Client: The target is a DUF1330 domain-containing protein: MSAYVVFTRESTSDAEQMAQYAEKAPLAREGRDLTPLAFYGKFEVLEGSDIEGAVILRFPDMAAAREWYNSPEYQDALQHRLKGANYRVFIIEGLKETV
The starting nanobody is: QVQLVETGGGLVQAGGSLRLSCVASGGTIDTYYVGWFRQAPGKERDFVAGIDYNGALTYYQDSVKGRFTISRDNAKNTVYLQMNSLKPEDTAVYYCKARDSFVTKGRKSEAVWGRGTLVTVSS

Here is the predicted structure of the unmutated complex.
């Protein structure tokens, strides 16, 4: 079953840190079997607090998503994101396509 | 391979304005994150401004916020840095740097740098 990593960017406190995250995060995606489904596209908040943007990445399974998140490349980029912005980030398993 | 050329540098009086262009060739940059960096003599390259592939998010060093504006025109394969209210401390060689935001399986994620354009702000 596919897995999806969903990011919402709630607020930004340090734009220089977020620029470093933007520079480094692609390095963590290099060579991985993942598909960006939404990447800071147009959005509309229907309920709840405002956001600055959202990302959805699809992975082949939960294990692949965890491996990417825990990779040295992503963890290096992540330190900048943690310093620069408030996000909510979670992995969700997709629906089973076969019976 | 994408290549970048910066234009628009020059000599300007303090308080003046310049517009830098980062023109891409050899491929499109409409999936690329693009940043402007600057290097004063004897200093390391410092981040100035950045823009996401679709222009939805922009990033600025604190010292340029409100004075500089980054923008992009993907139809012209170009990223701009509008620099207003220039100060002598803005004197530097300005470089654009681009990296494909969507590099995944089977590709290396390597940055492309321009050769730089000199901006001199006199007092």
């Amino acid at each position: 079953m596919s897995a999806y990593v969903v990011f919402t960017r709630e607020s930004t406190s340090d734009a220089e840190q977020m620029a470093q995250y933007a520079e480094k995060a692609p390095l963590a995606r290099e060579g991985r079997d993942l598909t960006p489904l939404a990447f800071y596209g147009k959005f509309e908040v229907l309920e709840g607090s405002d956001i600055e943007g959202a990302v959805i990445l699809r992975f082949p399974d939960m294990a692949a998503a965890r491996e990417w998140y825990n990779s040295p490349e992503y963890q290096d980029a992540l330190q900048h994101r943690l310093k620069g912005a408030n996000y909510r980030v979670f992995i969700i398993e997709g629906l089973k396509e076969t019976v | 391979q994408v290549q970048l050329v910066e234009t628009g540098g020059g000599l300007v009086q303090a308080g003046g304005s310049l517009r830098l262009s980062c023109v891409a060739s050899g491929g499109t940059i409409d999936t690329y994150y693009v940043g402007w960096f600057r290097q004063a003599p004897g200093k390391e390259r410092d981040f100035v401004a950045g823009i996401d592939y679709n222009g939805a998010l922009t990033y600025y060093q604190d010292s340029v916020k409100g004075r500089f504006t980054i923008s992009r025109d993907n139809a012209k394969n170009t990223v701009y840095l509008q620099m207003n209210s220039l100060k002598p401390e803005d004197t530097a060689v300005y470089y654009c740097k681009a990296r494909d935001s969507f590099v995944t399986k089977g590709r290396k994620s390597e940055a492309v740098w321009g050769r730089g354009t000199l901006v001199t702000v006199s007092s």

Consultant: Every structure and outcome here reflects a computer prediction of the interface, not a laboratory measurement.

Client: Numbering sequentially along each chain, what does the nanobody mutant S101Y+K105R do?

Consultant: Ser101 and Lys105 hydrogen-bond through their backbones to target Arg29 and Arg32, respectively. The modelled interaction gets weaker. Arg105 adds a salt bridge to target Asp33, but Tyr101 trades its bond for packing on target Pro26 and Phe39, and binder Asn54 loses its bond to target Tyr40. Those losses may outweigh the gains.

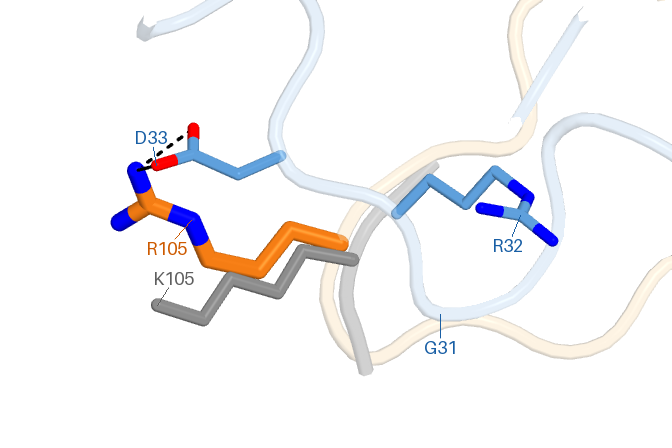
K105R, with the old side chain gray, the new one orange, and target Gly31, Arg32 and Asp33 blue. Dashes in these pictures mark polar contacts in a single prediction; the text follows the consensus of the predictions, so the two can differ.

Client: What about R99L?

Consultant: Arg99 makes a salt bridge and a hydrogen bond with target Glu23 and touches Pro26 and Leu27. The swap strengthens the modelled interaction, so this becomes the reference, the design later mutants build on. Leu99 rests against target Glu23 and Pro26, suggesting that packing on this helix can serve without a charge pair.

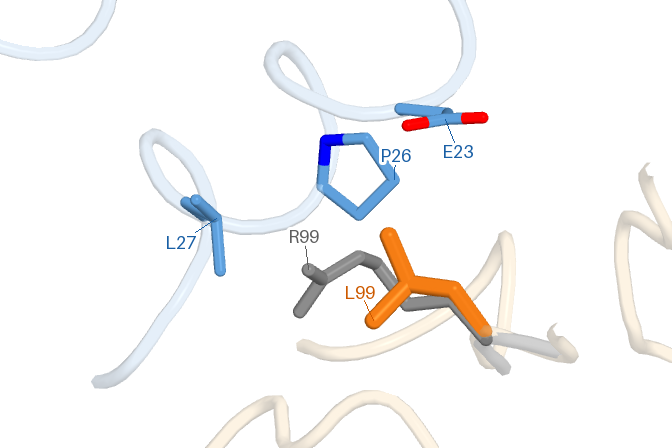
R99L beside target Glu23, Pro26 and Leu27.

Client: And L57I+K108R?

Consultant: Leu57 lies against target Arg9 and Tyr40, and Lys108 against target Glu30. The predicted interaction weakens. Both new residues keep the same partners, so the contacts don't explain it.

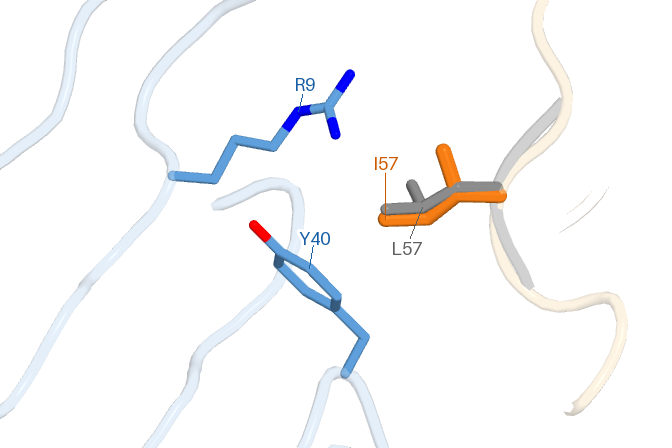
L57I with target Arg9 and Tyr40.

Client: How does Y33F+L57I fare?

Consultant: Tyr33 covers target Ala22 and Glu23, while Leu57 meets target Arg9 and Tyr40. The modelled interaction is far weaker, with no reliable placement of the nanobody. The previous mutant carried L57I with less harm, so losing Tyr33's hydroxyl is a plausible but unproven cause.

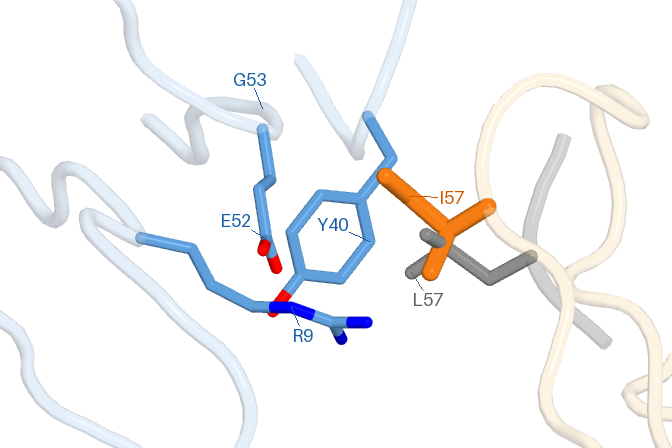
L57I among target Arg9, Tyr40, Glu52 and Gly53.

Client: What happens with F102Y+R107K?

Consultant: In CDR3, Phe102 sits on target Pro36 and Phe39, and Arg107 grazes target Glu30 and Gly31. The modelled interaction weakens sharply, and no dependable binding arrangement emerges. An added hydroxyl may suit that nonpolar patch poorly, though either swap could be responsible.

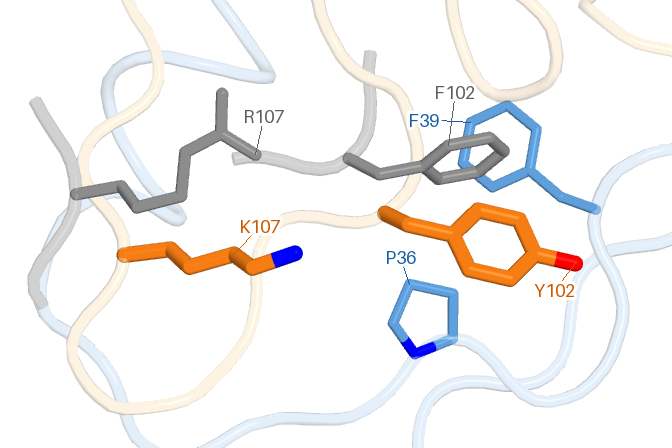
F102Y+R107K with target Pro36 and Phe39.

Client: And D52M+A56L?

Consultant: Asp52 and Ala56, in CDR2, only brush target Tyr40. The modelled interaction gets stronger, making this the reference. Met52 now packs against target Tyr40, and Leu56 reaches target Gly41 and Lys42. Larger nonpolar side chains probably fill space along this loop, but their contributions can't be separated.

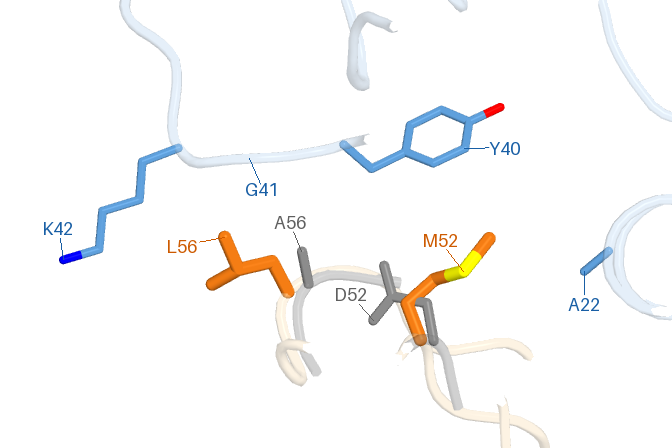
D52M+A56L near target Ala22, Tyr40, Gly41 and Lys42.

Client: What does F102K+S109Y do?

Consultant: Phe102 contacts target Pro36 and Phe39, and Ser109's backbone bonds to target Glu30. A much weaker modelled interaction results. Tyr109 keeps that bond and adds target Pro26 and Leu27, but Lys102 scarcely reaches target Phe39, and binder Thr104 loses its backbone bond to target Gly31. Replacing a ring with a charge on a nonpolar patch is the likely cost.

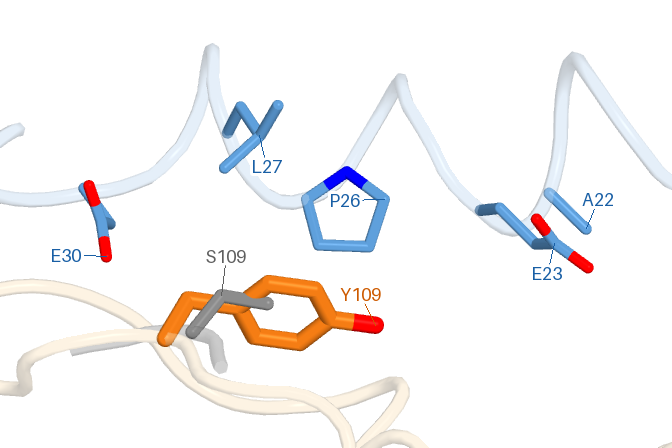
S109Y with target Ala22, Glu23, Pro26, Leu27 and Glu30.

Client: How about Y59H+S109K?

Consultant: Tyr59 hydrogen-bonds to target Arg9 and touches Ala15 and Met18, while Ser109 bonds to target Glu30. This weakens the modelled interaction. His59 holds target Arg9 and Ala15 but misses Met18, and Lys109 loses the bond to target Glu30. Either loss could matter.

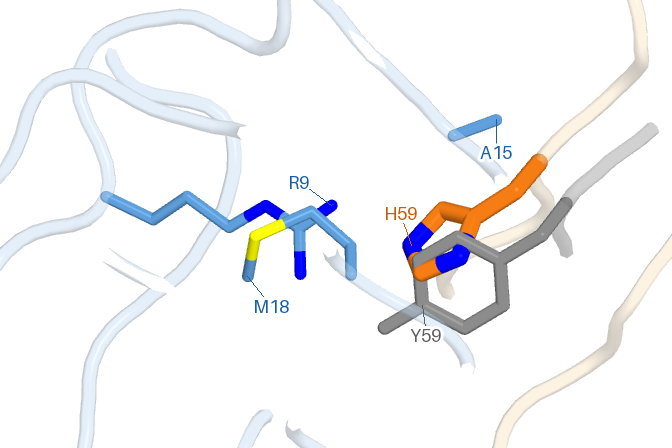
Y59H beside target Arg9, Ala15 and Met18.

Client: And L57D?

Consultant: Leu57 leans on target Arg9 and Tyr40. With aspartate, the predicted interaction is far weaker. Asp57 gains a salt bridge to target Arg9 but leaves Tyr40, and binder Leu56 comes away from target Gly41 and Lys42. Nonpolar packing appears worth more here than a matched charge.

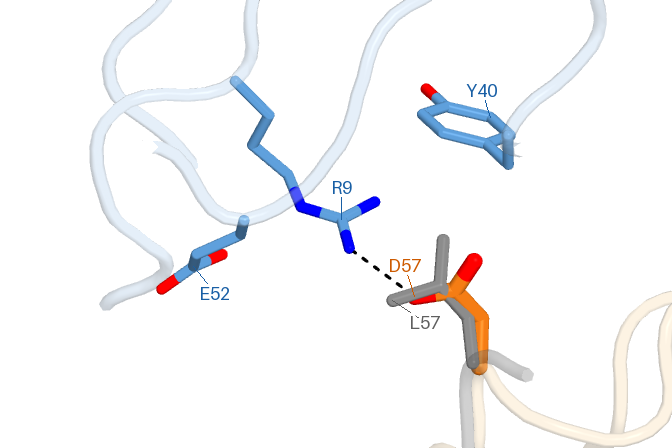
L57D with target Arg9, Tyr40 and Glu52.

Client: What comes of N54L+Y59N?

Consultant: Asn54 bonds to target Tyr40's backbone, and Tyr59 meets target Arg9, Ala15 and Met18. The modelled interaction gets much weaker. Leu54 touches target Gly41, but its side chain cannot hydrogen-bond, and Asn59 keeps the bond to target Arg9 while losing Met18. Binder Thr104 also loses target Gly31 and Leu34, so several losses may add up.

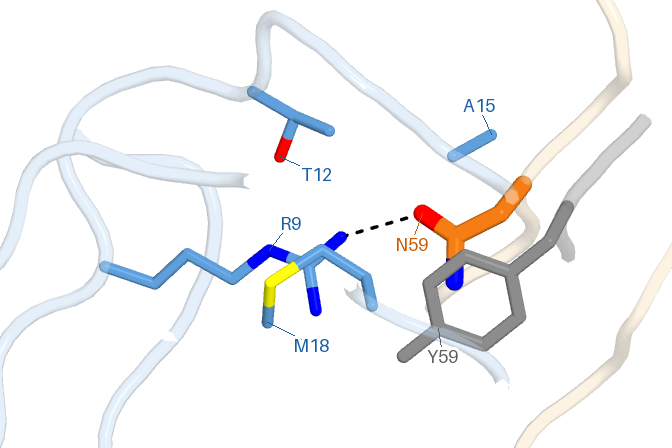
Y59N among target Arg9, Thr12, Ala15 and Met18.

Client: What about L57F+S109P?

Consultant: Leu57 touches target Arg9 and Tyr40, and Ser109's backbone bonds to target Glu30. The pair greatly weakens the modelled interaction. Phe57 adds target Glu52, while binder Leu56 loses target Gly41. Pro109 lies on target Pro26 and Leu27 without the Glu30 bond. Proline's lack of a backbone NH, or crowding by the phenyl ring, may be responsible.

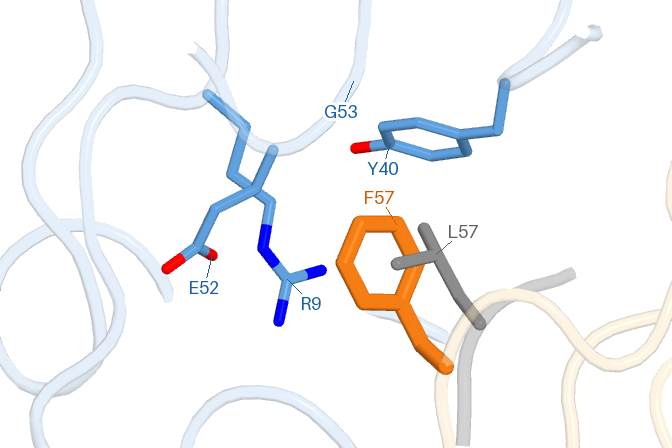
L57F near target Arg9, Tyr40, Glu52 and Gly53.

Client: And T104Y+S109I?

Consultant: Thr104 shares a backbone bond with target Gly31 and touches Leu34 and Pro36, while Ser109 bonds to target Glu30. The predicted interaction comes out weaker. Tyr104 only skims target Arg32 and Leu34, and Ile109 packs against target Pro26, Leu27 and Glu30. Both backbone bonds disappear, and the added bulk apparently doesn't compensate.

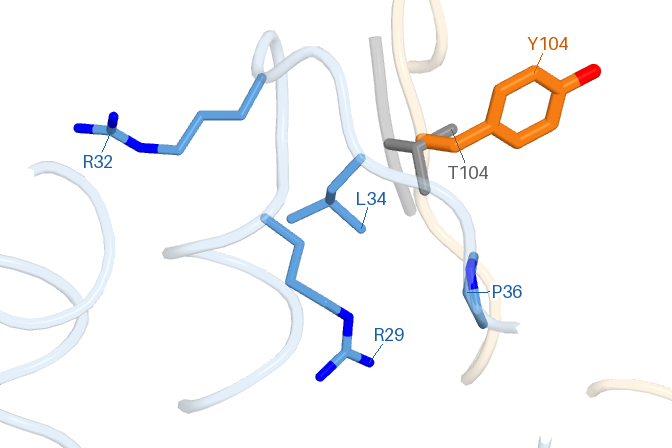
T104Y with target Arg29, Arg32, Leu34 and Pro36.

Client: How does L56M+K97Y fare?

Consultant: Leu56 rests on target Gly41 and Lys42, and Lys97 forms a salt bridge with target Glu23. The modelled interaction weakens. Met56 hardly meets the loop, and Tyr97 touches target Glu23 without pairing charges. Binder Asp46 also sits near the like-charged target Glu16. Any of these could contribute.

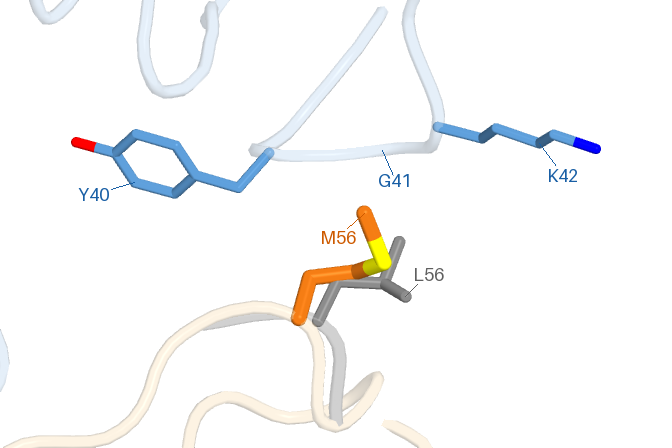
L56M beside target Tyr40, Gly41 and Lys42.

Client: What about L57I+L99R?

Consultant: Leu57 contacts target Arg9 and Tyr40, and Leu99 contacts target Glu23 and Pro26. The modelled interaction strengthens, and this becomes the reference. Ile57 keeps the same partners, while Arg99 regains its salt bridge and hydrogen bond with target Glu23. These may help, but leucine was favored at 99 earlier, so the preference probably depends on the CDR2 swaps, possibly including L57I.

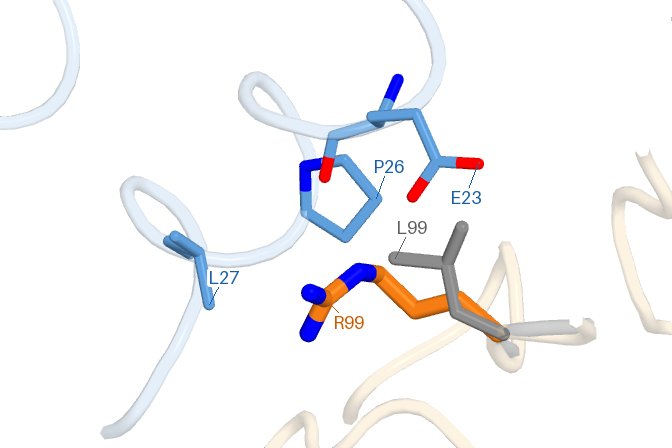
L99R with target Glu23, Pro26 and Leu27.

Client: And M52D+I57L?

Consultant: Met52 and Ile57 both touch target Tyr40, and Ile57 also meets target Arg9. The predicted interaction becomes far weaker. Asp52 only grazes target Ala22 and Tyr40, and Leu57 retains just target Tyr40. Binder Leu56 is still present, which suggests it needs the neighboring packing.

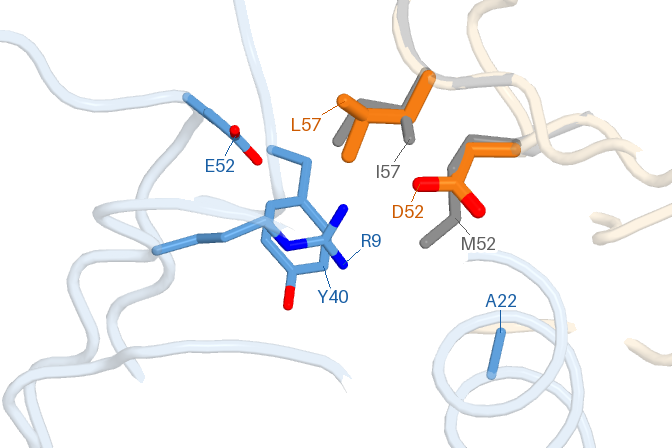
M52D+I57L among target Arg9, Ala22, Tyr40 and Glu52.

Client: What does I57D+R99S do?

Consultant: Ile57 lies on target Arg9 and Tyr40, while Arg99 bonds to target Glu23 and touches Pro26. The modelled interaction gets weaker. Asp57 trades packing for a salt bridge with target Arg9, and Ser99 barely reaches target Glu23. Both side chains seem too short and polar to replace the lost contacts.

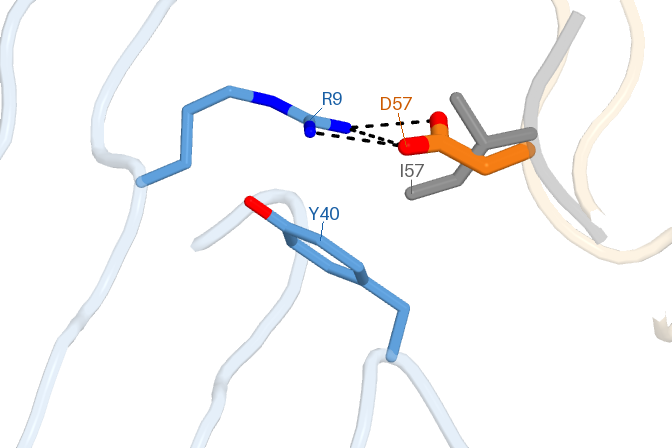
I57D beside target Arg9 and Tyr40.

Client: How about N54D+S109N?

Consultant: Asn54 bonds to target Tyr40's backbone, and Ser109 packs against target Pro26 and Glu30, bonding to the latter. The modelled interaction is much weaker. Asp54 loses its bond, perhaps because aspartate has no amide hydrogen to donate. Asn109 keeps its backbone bond but loses the packing, so both swaps may contribute.

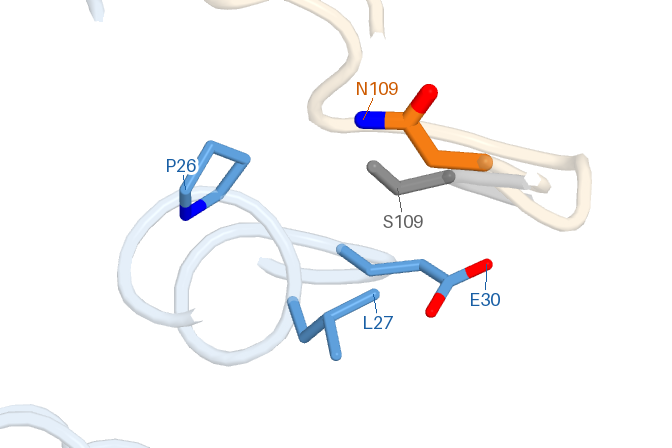
S109N with target Pro26, Leu27 and Glu30.

Client: Which design comes out best overall?

Consultant: The one carrying D52M+A56L+L57I, with binder position 99 back to arginine. Its predicted interaction is far stronger than the starting design's, and its interface is confidently modelled. Its sequence is: QVQLVETGGGLVQAGGSLRLSCVASGGTIDTYYVGWFRQAPGKERDFVAGIMYNGLITYYQDSVKGRFTISRDNAKNTVYLQMNSLKPEDTAVYYCKARDSFVTKGRKSEAVWGRGTLVTVSS

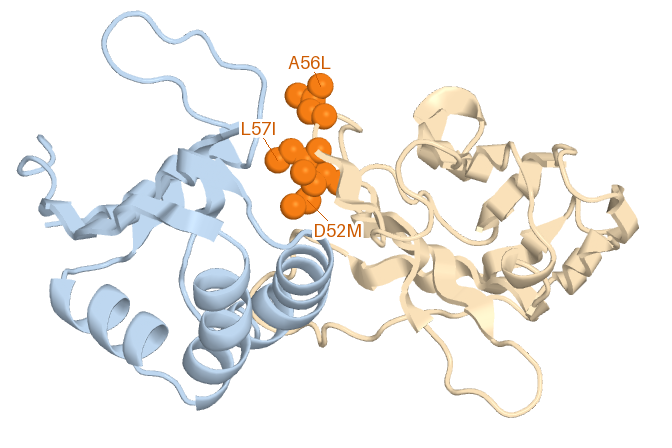
The final complex, with the target pale blue, the binder pale orange and side chains differing from the start as orange spheres.

Client: What does this target want from a binder?

Consultant: The predictions favor nonpolar CDR2 side chains around target Tyr40, Gly41 and Lys42: methionine at 52, leucine at 56 and isoleucine at 57. Beside them, binder Tyr53 and Asn54 hydrogen-bond to the target backbone, and binder Tyr59 spans target Arg9 and Met18, which its smaller replacements don't.

Along the target's helical surface, the favored design keeps aromatic binder Tyr33 and Phe47, with positive Lys97 and Arg99 facing target Glu23, although leucine can serve at 99. It also keeps binder Phe102 on target Pro36 and Phe39, and small serines at 101 and 109 whose backbones bond to target Arg29 and Glu30.

The predictions argue most directly against aspartate at binder position 57. With less certainty, since those swaps come in pairs, they disfavor polar groups at 102, phenylalanine at 33, replacing Asn54 or Lys97, and added bulk at 101, 104 or 109. Here they favor keeping packing and backbone hydrogen bonds over trading them for a new salt bridge.